# A nanobody against YhbY, residue by residue

Our target is the ribosome assembly RNA-binding protein YhbY from Planctomycetota, possibly just one domain of it.

Target sequence: MDPAQRRTLKTQAHHLKHRMTIGKAGVNDAVIETIRRHFDHVELLKIRMTMDDAAEVDLAGEEIASRVPCEFIARVGHVGIFFRSQQEQPASPVSASDASLDAASGESTVSPL

Starting nanobody: QVQLVESGGGLVQAGGSLRLSCAASGFTVSTALMRWYRQAPGKEREWVAAIGPGNGKTYYADSVKGRFTISRDNAKNTVYLQMNSLKPEDTAVYYCNVIIPPSRYSYAEYWGQGTQVTVSA

Predicted structure:
């Protein structure tokens, strides 16, 4: 995402209300699925996060961006701003469904449609 | 294909230091949120540290702040965990982790096999 687009999205987000709040359970699968459903209807989303400091909010934002997936545009206080175009994007060329992960760790997780 | 291979674990006395390595292949570590977790016997796996994509902002669990440092070497496509002032409660299998979305509607989570760290009193 280029810097000009990022600035435009931040300005547009200024007038939005928070769509949801992430509580003390944090960024779990239910939260991620809820965010995906929001992105079926909007491209820009404000999420209030109840973590104690900015670093925790920033980490939660990175977690959300990785798992939805989406763009973590900005953070203002305890509010994260997220963007996902409704235009379909190509999947990552890395192909994350590889079975090369071993049995000593968790398994790959794919959310159903 | 995505692979994560941890190394650098071992036996160390309390107060000692170790550096863990996570060699990555199949993706570029600077483009992803790279994380360290640990799991002690009979306990749930817990998050330890993370390094963000791009500028590489770092994050730590409260239990390791000031003692552990996460870093990466983009030329070697490797993430490190420098562990100082080790305590017996740091004894665990340490895992490297990354999440990579294969599509706009899903993601896959990858784990290494882990490396054992044992801290004796």
């Amino acid at each position: 995402m280029d810097p000009a687009q990022r600035r435009t999205l931040k300005t547009q987000a200024h007038h939005l209300k928070h769509r949801m709040t992430i509580g003390k359970a944090g960024v779990n699968d239910a939260v991620i699925e809820t965010i995906r459903r929001h992105f079926d209807h909007v491209e820009l989303l404000k999420i209030r996060m109840t973590m104690d400091d900015a670093a925790e909010v920033d980490l939660a934002g990175e977690e959300i961006a990785s798992r939805v997936p989406c763009e973590f545009i900005a953070r203002v206080g305890h509010v994260g701003i997220f963007f996902r175009s409704q235009q379909e994007q190509p999947a990552s060329p890395v192909s994350a469904s590889d079975a090369s992960l071993d049995a000593a760790s968790g398994e790959s997780t794919v959310s159903p449609l | 294909q995505v692979q994560l291979v941890e190394s650098g674990g071992g036996l160390v006395q309390a107060g000692g230091s170790l550096r863990l390595s996570c060699a990555a292949s199949g993706f570029t570590v600077s483009t992803a949120l790279m994380r360290w977790y640990r799991q002690a016997p009979g306990k749930e796996r817990e998050w330890v540290a993370a390094i963000g994509p791009g500028n590489g902002k770092t994050y730590y669990a409260d239990s390791v702040k000031g003692r552990f440092t996460i870093s990466r070497d983009n030329a070697k496509n490797t993430v490190y965990l420098q562990m100082n002032s080790l305590k017996p409660e740091d004894t665990a299998v340490y895992y490297c982790n990354v999440i990579i979305p294969p599509s706009r509607y899903s993601y896959a989570e990858y784990w290494g096999q882990g490396t054992q760290v044992t801290v004796s009193a």

Residues are numbered sequentially along each chain, without an antibody scheme. Every structure here is predicted, and every effect is computed from the modelled interface, not measured.

The site centres on a helical stretch of the target. The nanobody's CDR1 residues Leu33 and Arg35 meet the target's Glu62 and Glu63, while its framework Trp47 and CDR2 residues Lys57 and Tyr59 cover the target's Ala55, Asp58 and Leu59. CDR3 lies along the target's Ser66, Arg67 and Pro69, reaching out to Asp29, Arg84 and Ser85.

We compare each variant with the parent sequence, the best design so far. Mutations always refer to the nanobody.

## 1. Ile99→Ala and Pro101→Ile

Together, Ile99→Ala and Pro101→Ile are predicted to be severely damaging. In the parent, these CDR3 residues pack against the target, Ile99 on Ser66 and Arg67, and Pro101 on Pro69. The variant has no reliable pose. Alanine offers less surface and losing proline may loosen the loop, but we cannot separate the two effects.

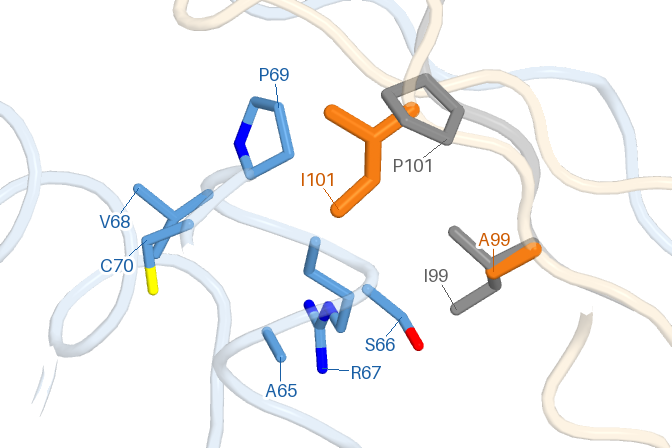
Ile99→Ala and Pro101→Ile overlaid on the parent's pose near target Ser66, Arg67 and Pro69, with old side chains gray, new ones orange and target residues blue. In every panel, a dashed line is a polar contact in that particular model; the discussion ignores those that don't recur across predictions.

## 2. Pro102→Ile

With Pro102→Ile in CDR3, predicted affinity increases. The proline has no consistent contact, and isoleucine only grazes the target's Ala91, Ser92 and Val94. The pose shifts, adding packing between the nanobody's Pro101 and target Ser66, but also bringing like charges together: nanobody Lys57 with target Arg75, and nanobody Asp62 with target Asp53. The benefit may come from letting the loop settle differently. This becomes the parent sequence.

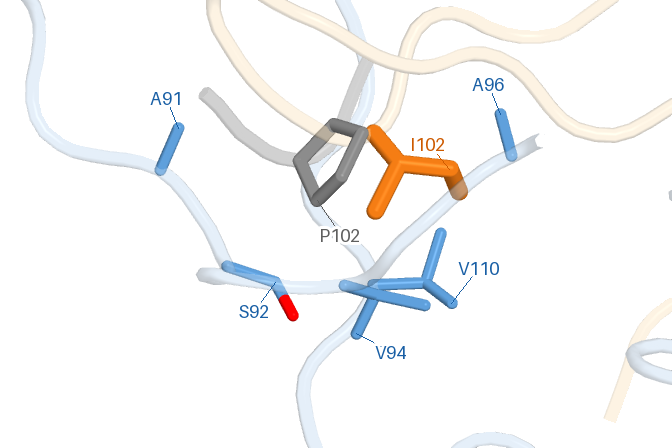
Pro102→Ile beside target Ala91, Ser92 and Val94.

## 3. Glu109→Phe

The Glu109→Phe variant scores far below the parent. This CDR3 glutamate has no stable contact with the target, yet phenylalanine leaves the complex without a dependable pose. The contacts don't explain the loss, and we keep glutamate.

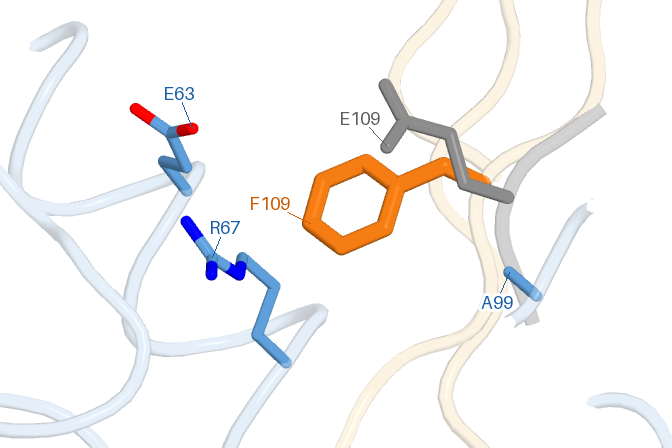
Glu109→Phe overlaid on the parent's pose, with target Glu63 and Arg67.

## 4. Pro101→Met

Pro101→Met sharply decreases predicted affinity. The parent's proline rests on the target's Ser66 and Pro69, and no convincing pose emerges with methionine. Both replacements so far are hydrophobic, which suggests that proline's compact shape or its restraint on the backbone is what counts. Proline stays.

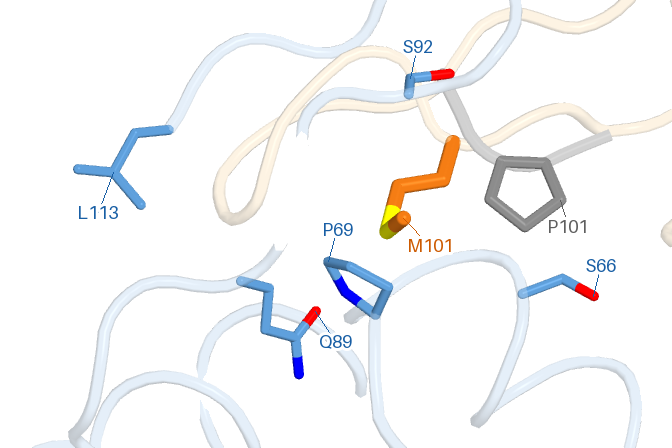
Pro101→Met with target residues including Ser66 and Pro69.

## 5. Leu33→Asn

In CDR1, Leu33→Asn is predicted to be highly damaging. Leucine lies against the target's Glu62 and Glu63, whereas asparagine yields no trustworthy pose. Glutamate has a nonpolar stem beneath its charged tip, and leucine probably covers those stems better than a polar amide can. We keep leucine.

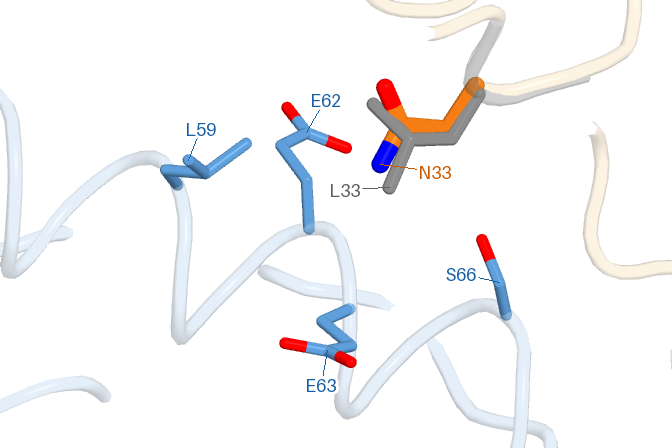
Leu33→Asn overlaid on the parent's pose, with target Leu59, Glu62, Glu63 and Ser66.

## 6. Tyr59→Ser

The nanobody carrying Tyr59→Ser is predicted to bind more weakly. The CDR2 tyrosine spreads over the target's Ala55, Asp58, Leu59 and Glu62, while serine merely brushes Glu56 and Leu59. As the pose shifts, the nanobody's Pro53 and Lys57 gain packing, but its Leu33 leaves target Glu62 and its Trp47 leaves target Leu59. The ring seems to seat its neighbours too, and we retain it.

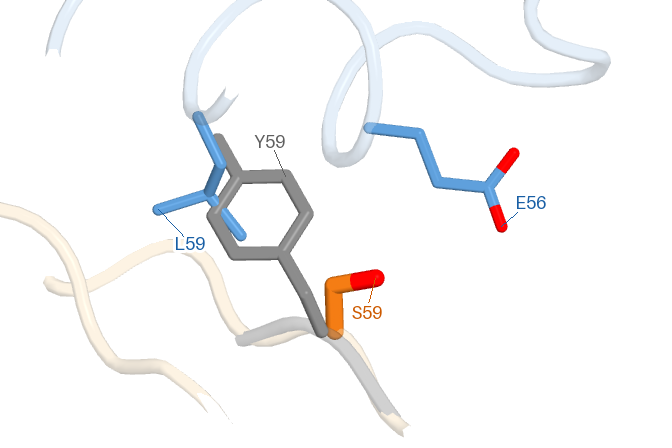
Tyr59→Ser near target Glu56 and Leu59, with the parent overlaid on the new pose.

## 7. Arg35→His and Ile102→Met

The pairing of Arg35→His and Ile102→Met is predicted to be advantageous. In CDR1, a salt bridge to the target's Glu63 becomes a hydrogen bond from the shorter histidine. In CDR3, methionine just skims target Ala103 in place of isoleucine's faint contacts. The pose adjusts so that the nanobody's Leu33 also packs on target Ser66, and its Asp62 moves away from target Asp53. That improved fit may explain the gain, though neither mutation can take the credit alone. Both enter the parent sequence.

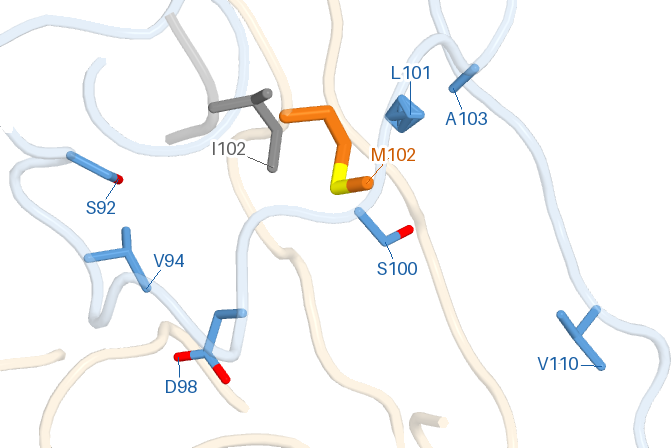
Ile102→Met among target residues including Ser92, Val94 and Ala103.

## 8. Arg104→Glu

Predicted affinity decreases steeply with Arg104→Glu, and no reliable pose remains. This CDR3 arginine packs on the target's Arg84, hydrogen-bonds to it through its own backbone, and also bonds to the backbone of target Ser85. Two neighbouring positive charges make glutamate look attractive, but arginine's packing and hydrogen bonding apparently outweigh the repulsion. Arginine stays.

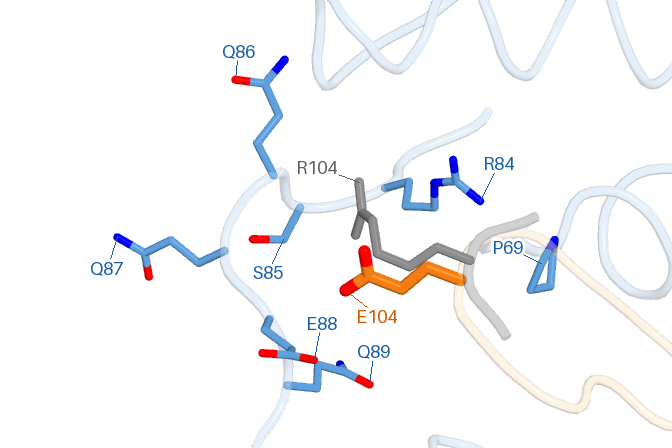
Arg104→Glu overlaid on the parent's pose, beside target Arg84 and Ser85.

## 9. Arg104→Gly and Tyr110→Ile

Combining Arg104→Gly with Tyr110→Ile gives a variant that scores well below the parent, by a large margin. Glycine retains none of arginine's contacts. At the end of CDR3, isoleucine packs on target Leu101, where tyrosine only grazed target Val110. In the shifted pose, the nanobody's Tyr105 gains packing on target Arg84 and Gln89 but loses a hydrogen bond to Asp40. Losing arginine is a plausible cause, though not isolated here, and neither mutation is kept.

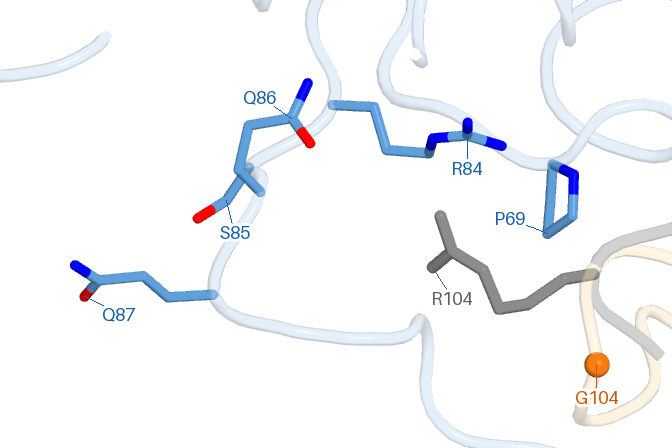
Arg104→Gly near target Pro69, Arg84 and Ser85.

## 10. Tyr107→Ser

Tyr107→Ser is predicted to weaken binding. This CDR3 tyrosine hydrogen-bonds to the target's Arg67 and packs on Arg67 and Gly106. Serine still touches Arg67 and bonds to the target backbone at Ser66 and Arg67, but the pose moves. Despite some new packing elsewhere, the nanobody loses its Leu33 contact with target Ser66, its Arg104 packing on target Arg84 and its Tyr105 bond to target Asp40. The larger ring probably holds the loop in a better position, and we keep it.

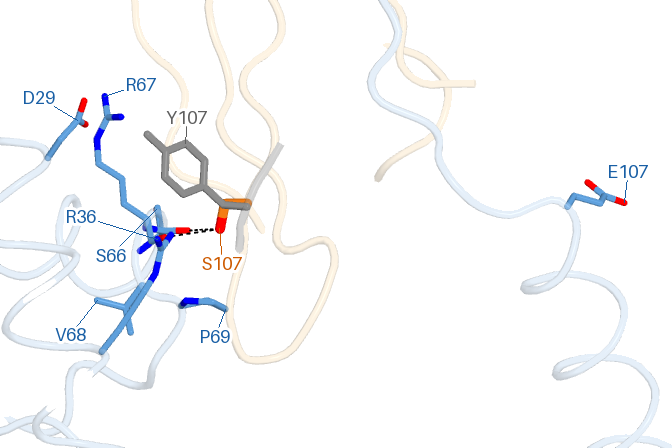
Tyr107→Ser with target Ser66, Arg67 and their surroundings.

## 11. Ile100→Asn and Arg104→Ile

With Ile100→Asn and Arg104→Ile, the nanobody is predicted to bind far more weakly. Asparagine bonds to the backbone of target Ser66, where Ile100 had no lasting contact. The new Ile104 lies on target Pro69, abandoning Arg84 and Ser85. These contacts belong to a different pose altogether, and they do not appear to compensate for the old arrangement. The parent is unchanged.

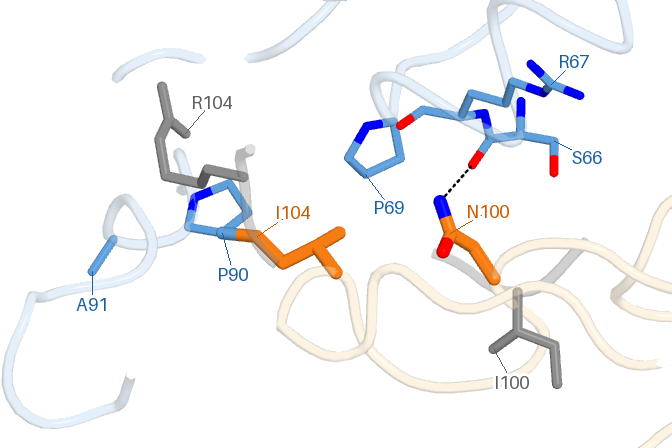
Ile100→Asn and Arg104→Ile near target Ser66, Arg67 and Pro69, with the parent overlaid on the new pose.

## 12. His35→Arg and Tyr59→Ser

His35→Arg together with Tyr59→Ser causes a large decrease in predicted affinity. Arginine restores the salt bridge to target Glu63, but serine again barely reaches target Glu56 and Leu59. The pose shifts, lifting the nanobody's Leu33 off target Glu62 and Ser66, and its Trp47 off target Leu59. This resembles variant 6, so the missing ring likely contributes, while arginine's share is uncertain. We discard both.

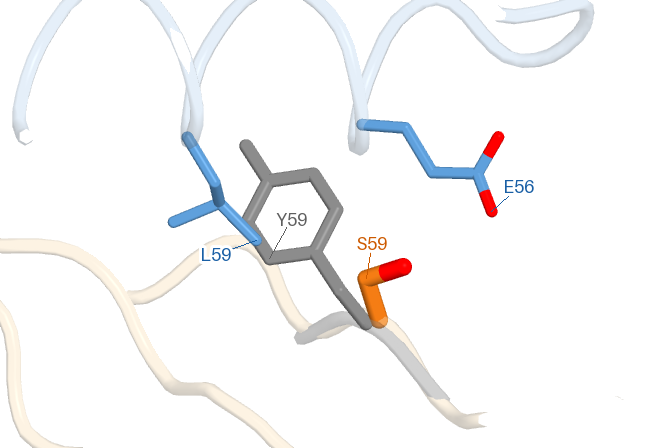
Tyr59→Ser beside target Glu56 and Leu59, with the parent superimposed on the new pose.

## 13. Ser103→Gly and Tyr107→Arg

Ser103→Gly and Tyr107→Arg, both in CDR3, are jointly predicted to be very damaging. The parent's serine lightly touches target Pro69, and its tyrosine engages target Arg67 and Gly106. The variant has no credible pose. The new arginine could repel target Arg67, and glycine could make the loop too flexible, but we cannot tell which matters. Neither goes forward.

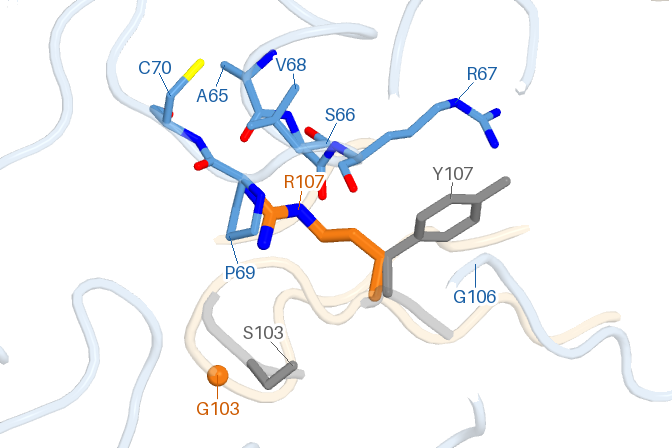
Ser103→Gly and Tyr107→Arg overlaid on the parent's pose, with target Arg67, Pro69 and Gly106.

## 14. Ile100→Phe

On its own, Ile100→Phe scores below the parent. Isoleucine makes no regular contact here, and phenylalanine only brushes target Ser66 as the pose shifts. The contacts offer little explanation, though the ring may disturb CDR3 between Ile99 and Pro101. We retain isoleucine.

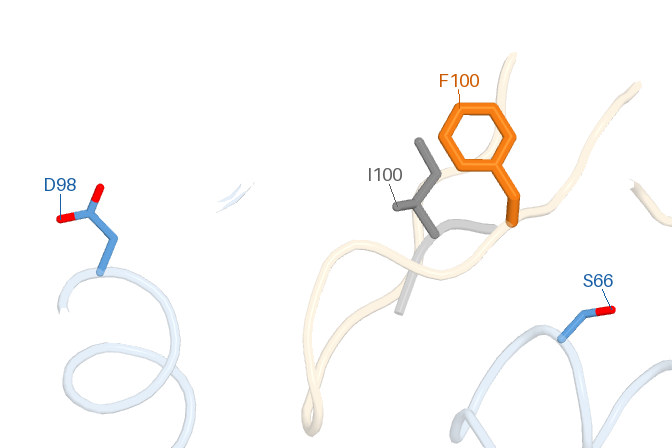
Ile100→Phe with target Ser66 and Asp98.

## 15. Lys57→His

In CDR2, Lys57→His is predicted to be tolerated, with essentially no change. Lysine packs and forms a salt bridge with target Asp58, but also sits near the positive target Arg75. Histidine has no persistent contact, and the nanobody's Tyr59 slips off target Ala55. Perhaps the lost attraction and the relieved repulsion roughly cancel. The parent keeps lysine.

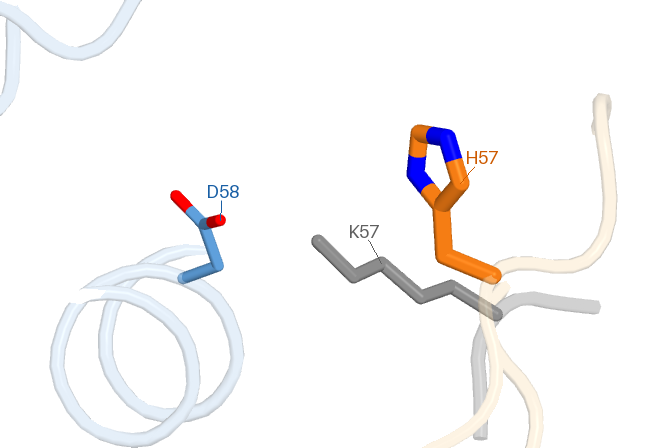
Lys57→His beside target Asp58.

## 16. Tyr59→Phe and Glu109→Asp

Tyr59→Phe with Glu109→Asp leaves predicted affinity about the same. In a shifted pose, phenylalanine preserves the packing on target Ala55, Asp58 and Leu59 and adds Glu62. Aspartate, like the parent's glutamate, only skims target Arg67 and the stretch around target Ser108. Set beside the serine variants, this suggests that the nanobody needs the ring at position 59 more than the hydroxyl. The parent stays as it is.

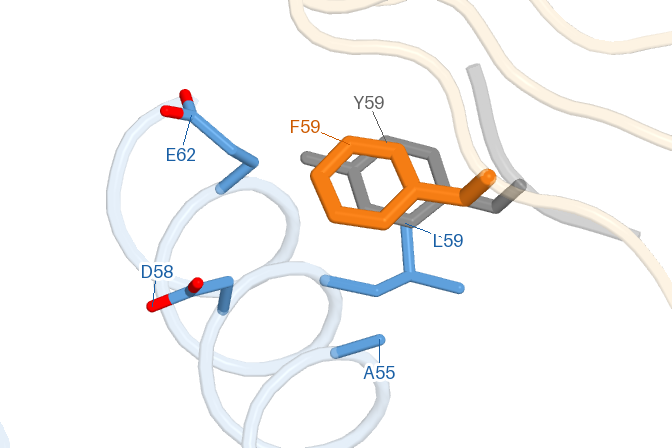
Tyr59→Phe against target Ala55, Asp58, Leu59 and Glu62.

## 17. Tyr105→Leu

For Tyr105→Leu, the prediction is weaker binding. This CDR3 tyrosine packs on target Arg36, bonds to it through its own backbone, and hydrogen-bonds to target Asp40. Leucine keeps only the backbone bond, and the pose shifts. Tyrosine probably suits this spot because it offers both a flat face for the arginine and a hydroxyl for the aspartate, so we keep it.

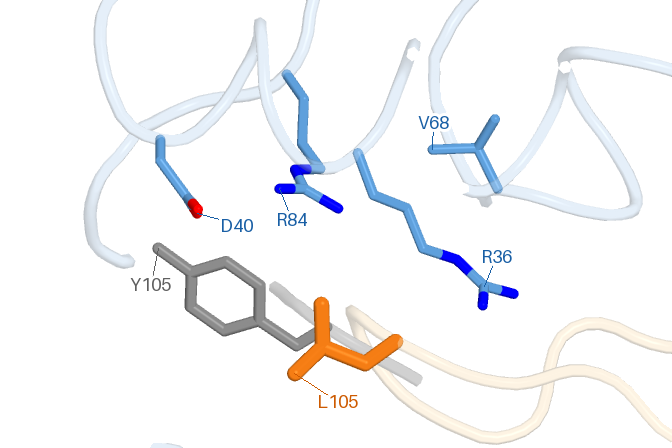
Tyr105→Leu with target Arg36, Asp40, Val68 and Arg84.

## 18. Ile99→Leu

Ile99→Leu is predicted to be strongly damaging. Isoleucine packs on target Ser66 and Arg67, and its isomer gives no dependable pose. Since size and hydrophobicity hardly change, branching close to the backbone may be what matters, for either the fit or the shape of CDR3. Isoleucine stays.

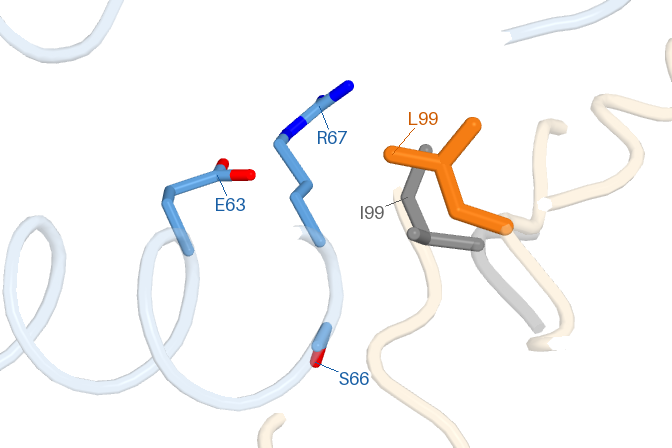
Ile99→Leu overlaid on the parent's pose, with target Glu63, Ser66 and Arg67.

## What this target wants

The best design is variant 7, which differs from the start by Arg35→His and Pro102→Met. It scores far above the starting nanobody, although its predicted interface is only moderately confident.

Final sequence: QVQLVESGGGLVQAGGSLRLSCAASGFTVSTALMHWYRQAPGKEREWVAAIGPGNGKTYYADSVKGRFTISRDNAKNTVYLQMNSLKPEDTAVYYCNVIIPMSRYSYAEYWGQGTQVTVSA

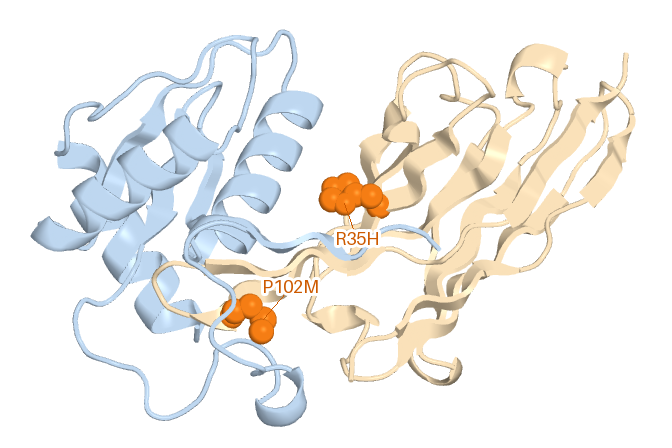
The final complex, with the target pale blue, the nanobody pale orange and the side chains that differ from the start as orange spheres.

Along the target's helix, the predictions favor close packing. They prefer Leu33 over a polar residue against target Glu62, Glu63 and Ser66, and an aromatic ring at nanobody position 59, which joins Trp47 on target Leu59. A hydrogen bond from His35 serves at target Glu63, and the salt bridge from Lys57 to target Asp58 appears dispensable.

In CDR3 they favor specific shapes: branched Ile99 on target Ser66 and Arg67, and rigid Pro101 on target Pro69. They also favor side chains that both pack and hydrogen-bond, namely Arg104 at target Arg84 and Ser85, Tyr105 at target Arg36 and Asp40, and Tyr107 at target Arg67. Nanobody position 102 offers room for change, with isoleucine or methionine appearing in the improved designs despite little direct contact.

The predictions argue against shrinking the contacting aromatic residues, reversing the charge of Arg104, or placing phenylalanine at nanobody positions 100 and 109, where even a residue with little target contact can be costly to replace.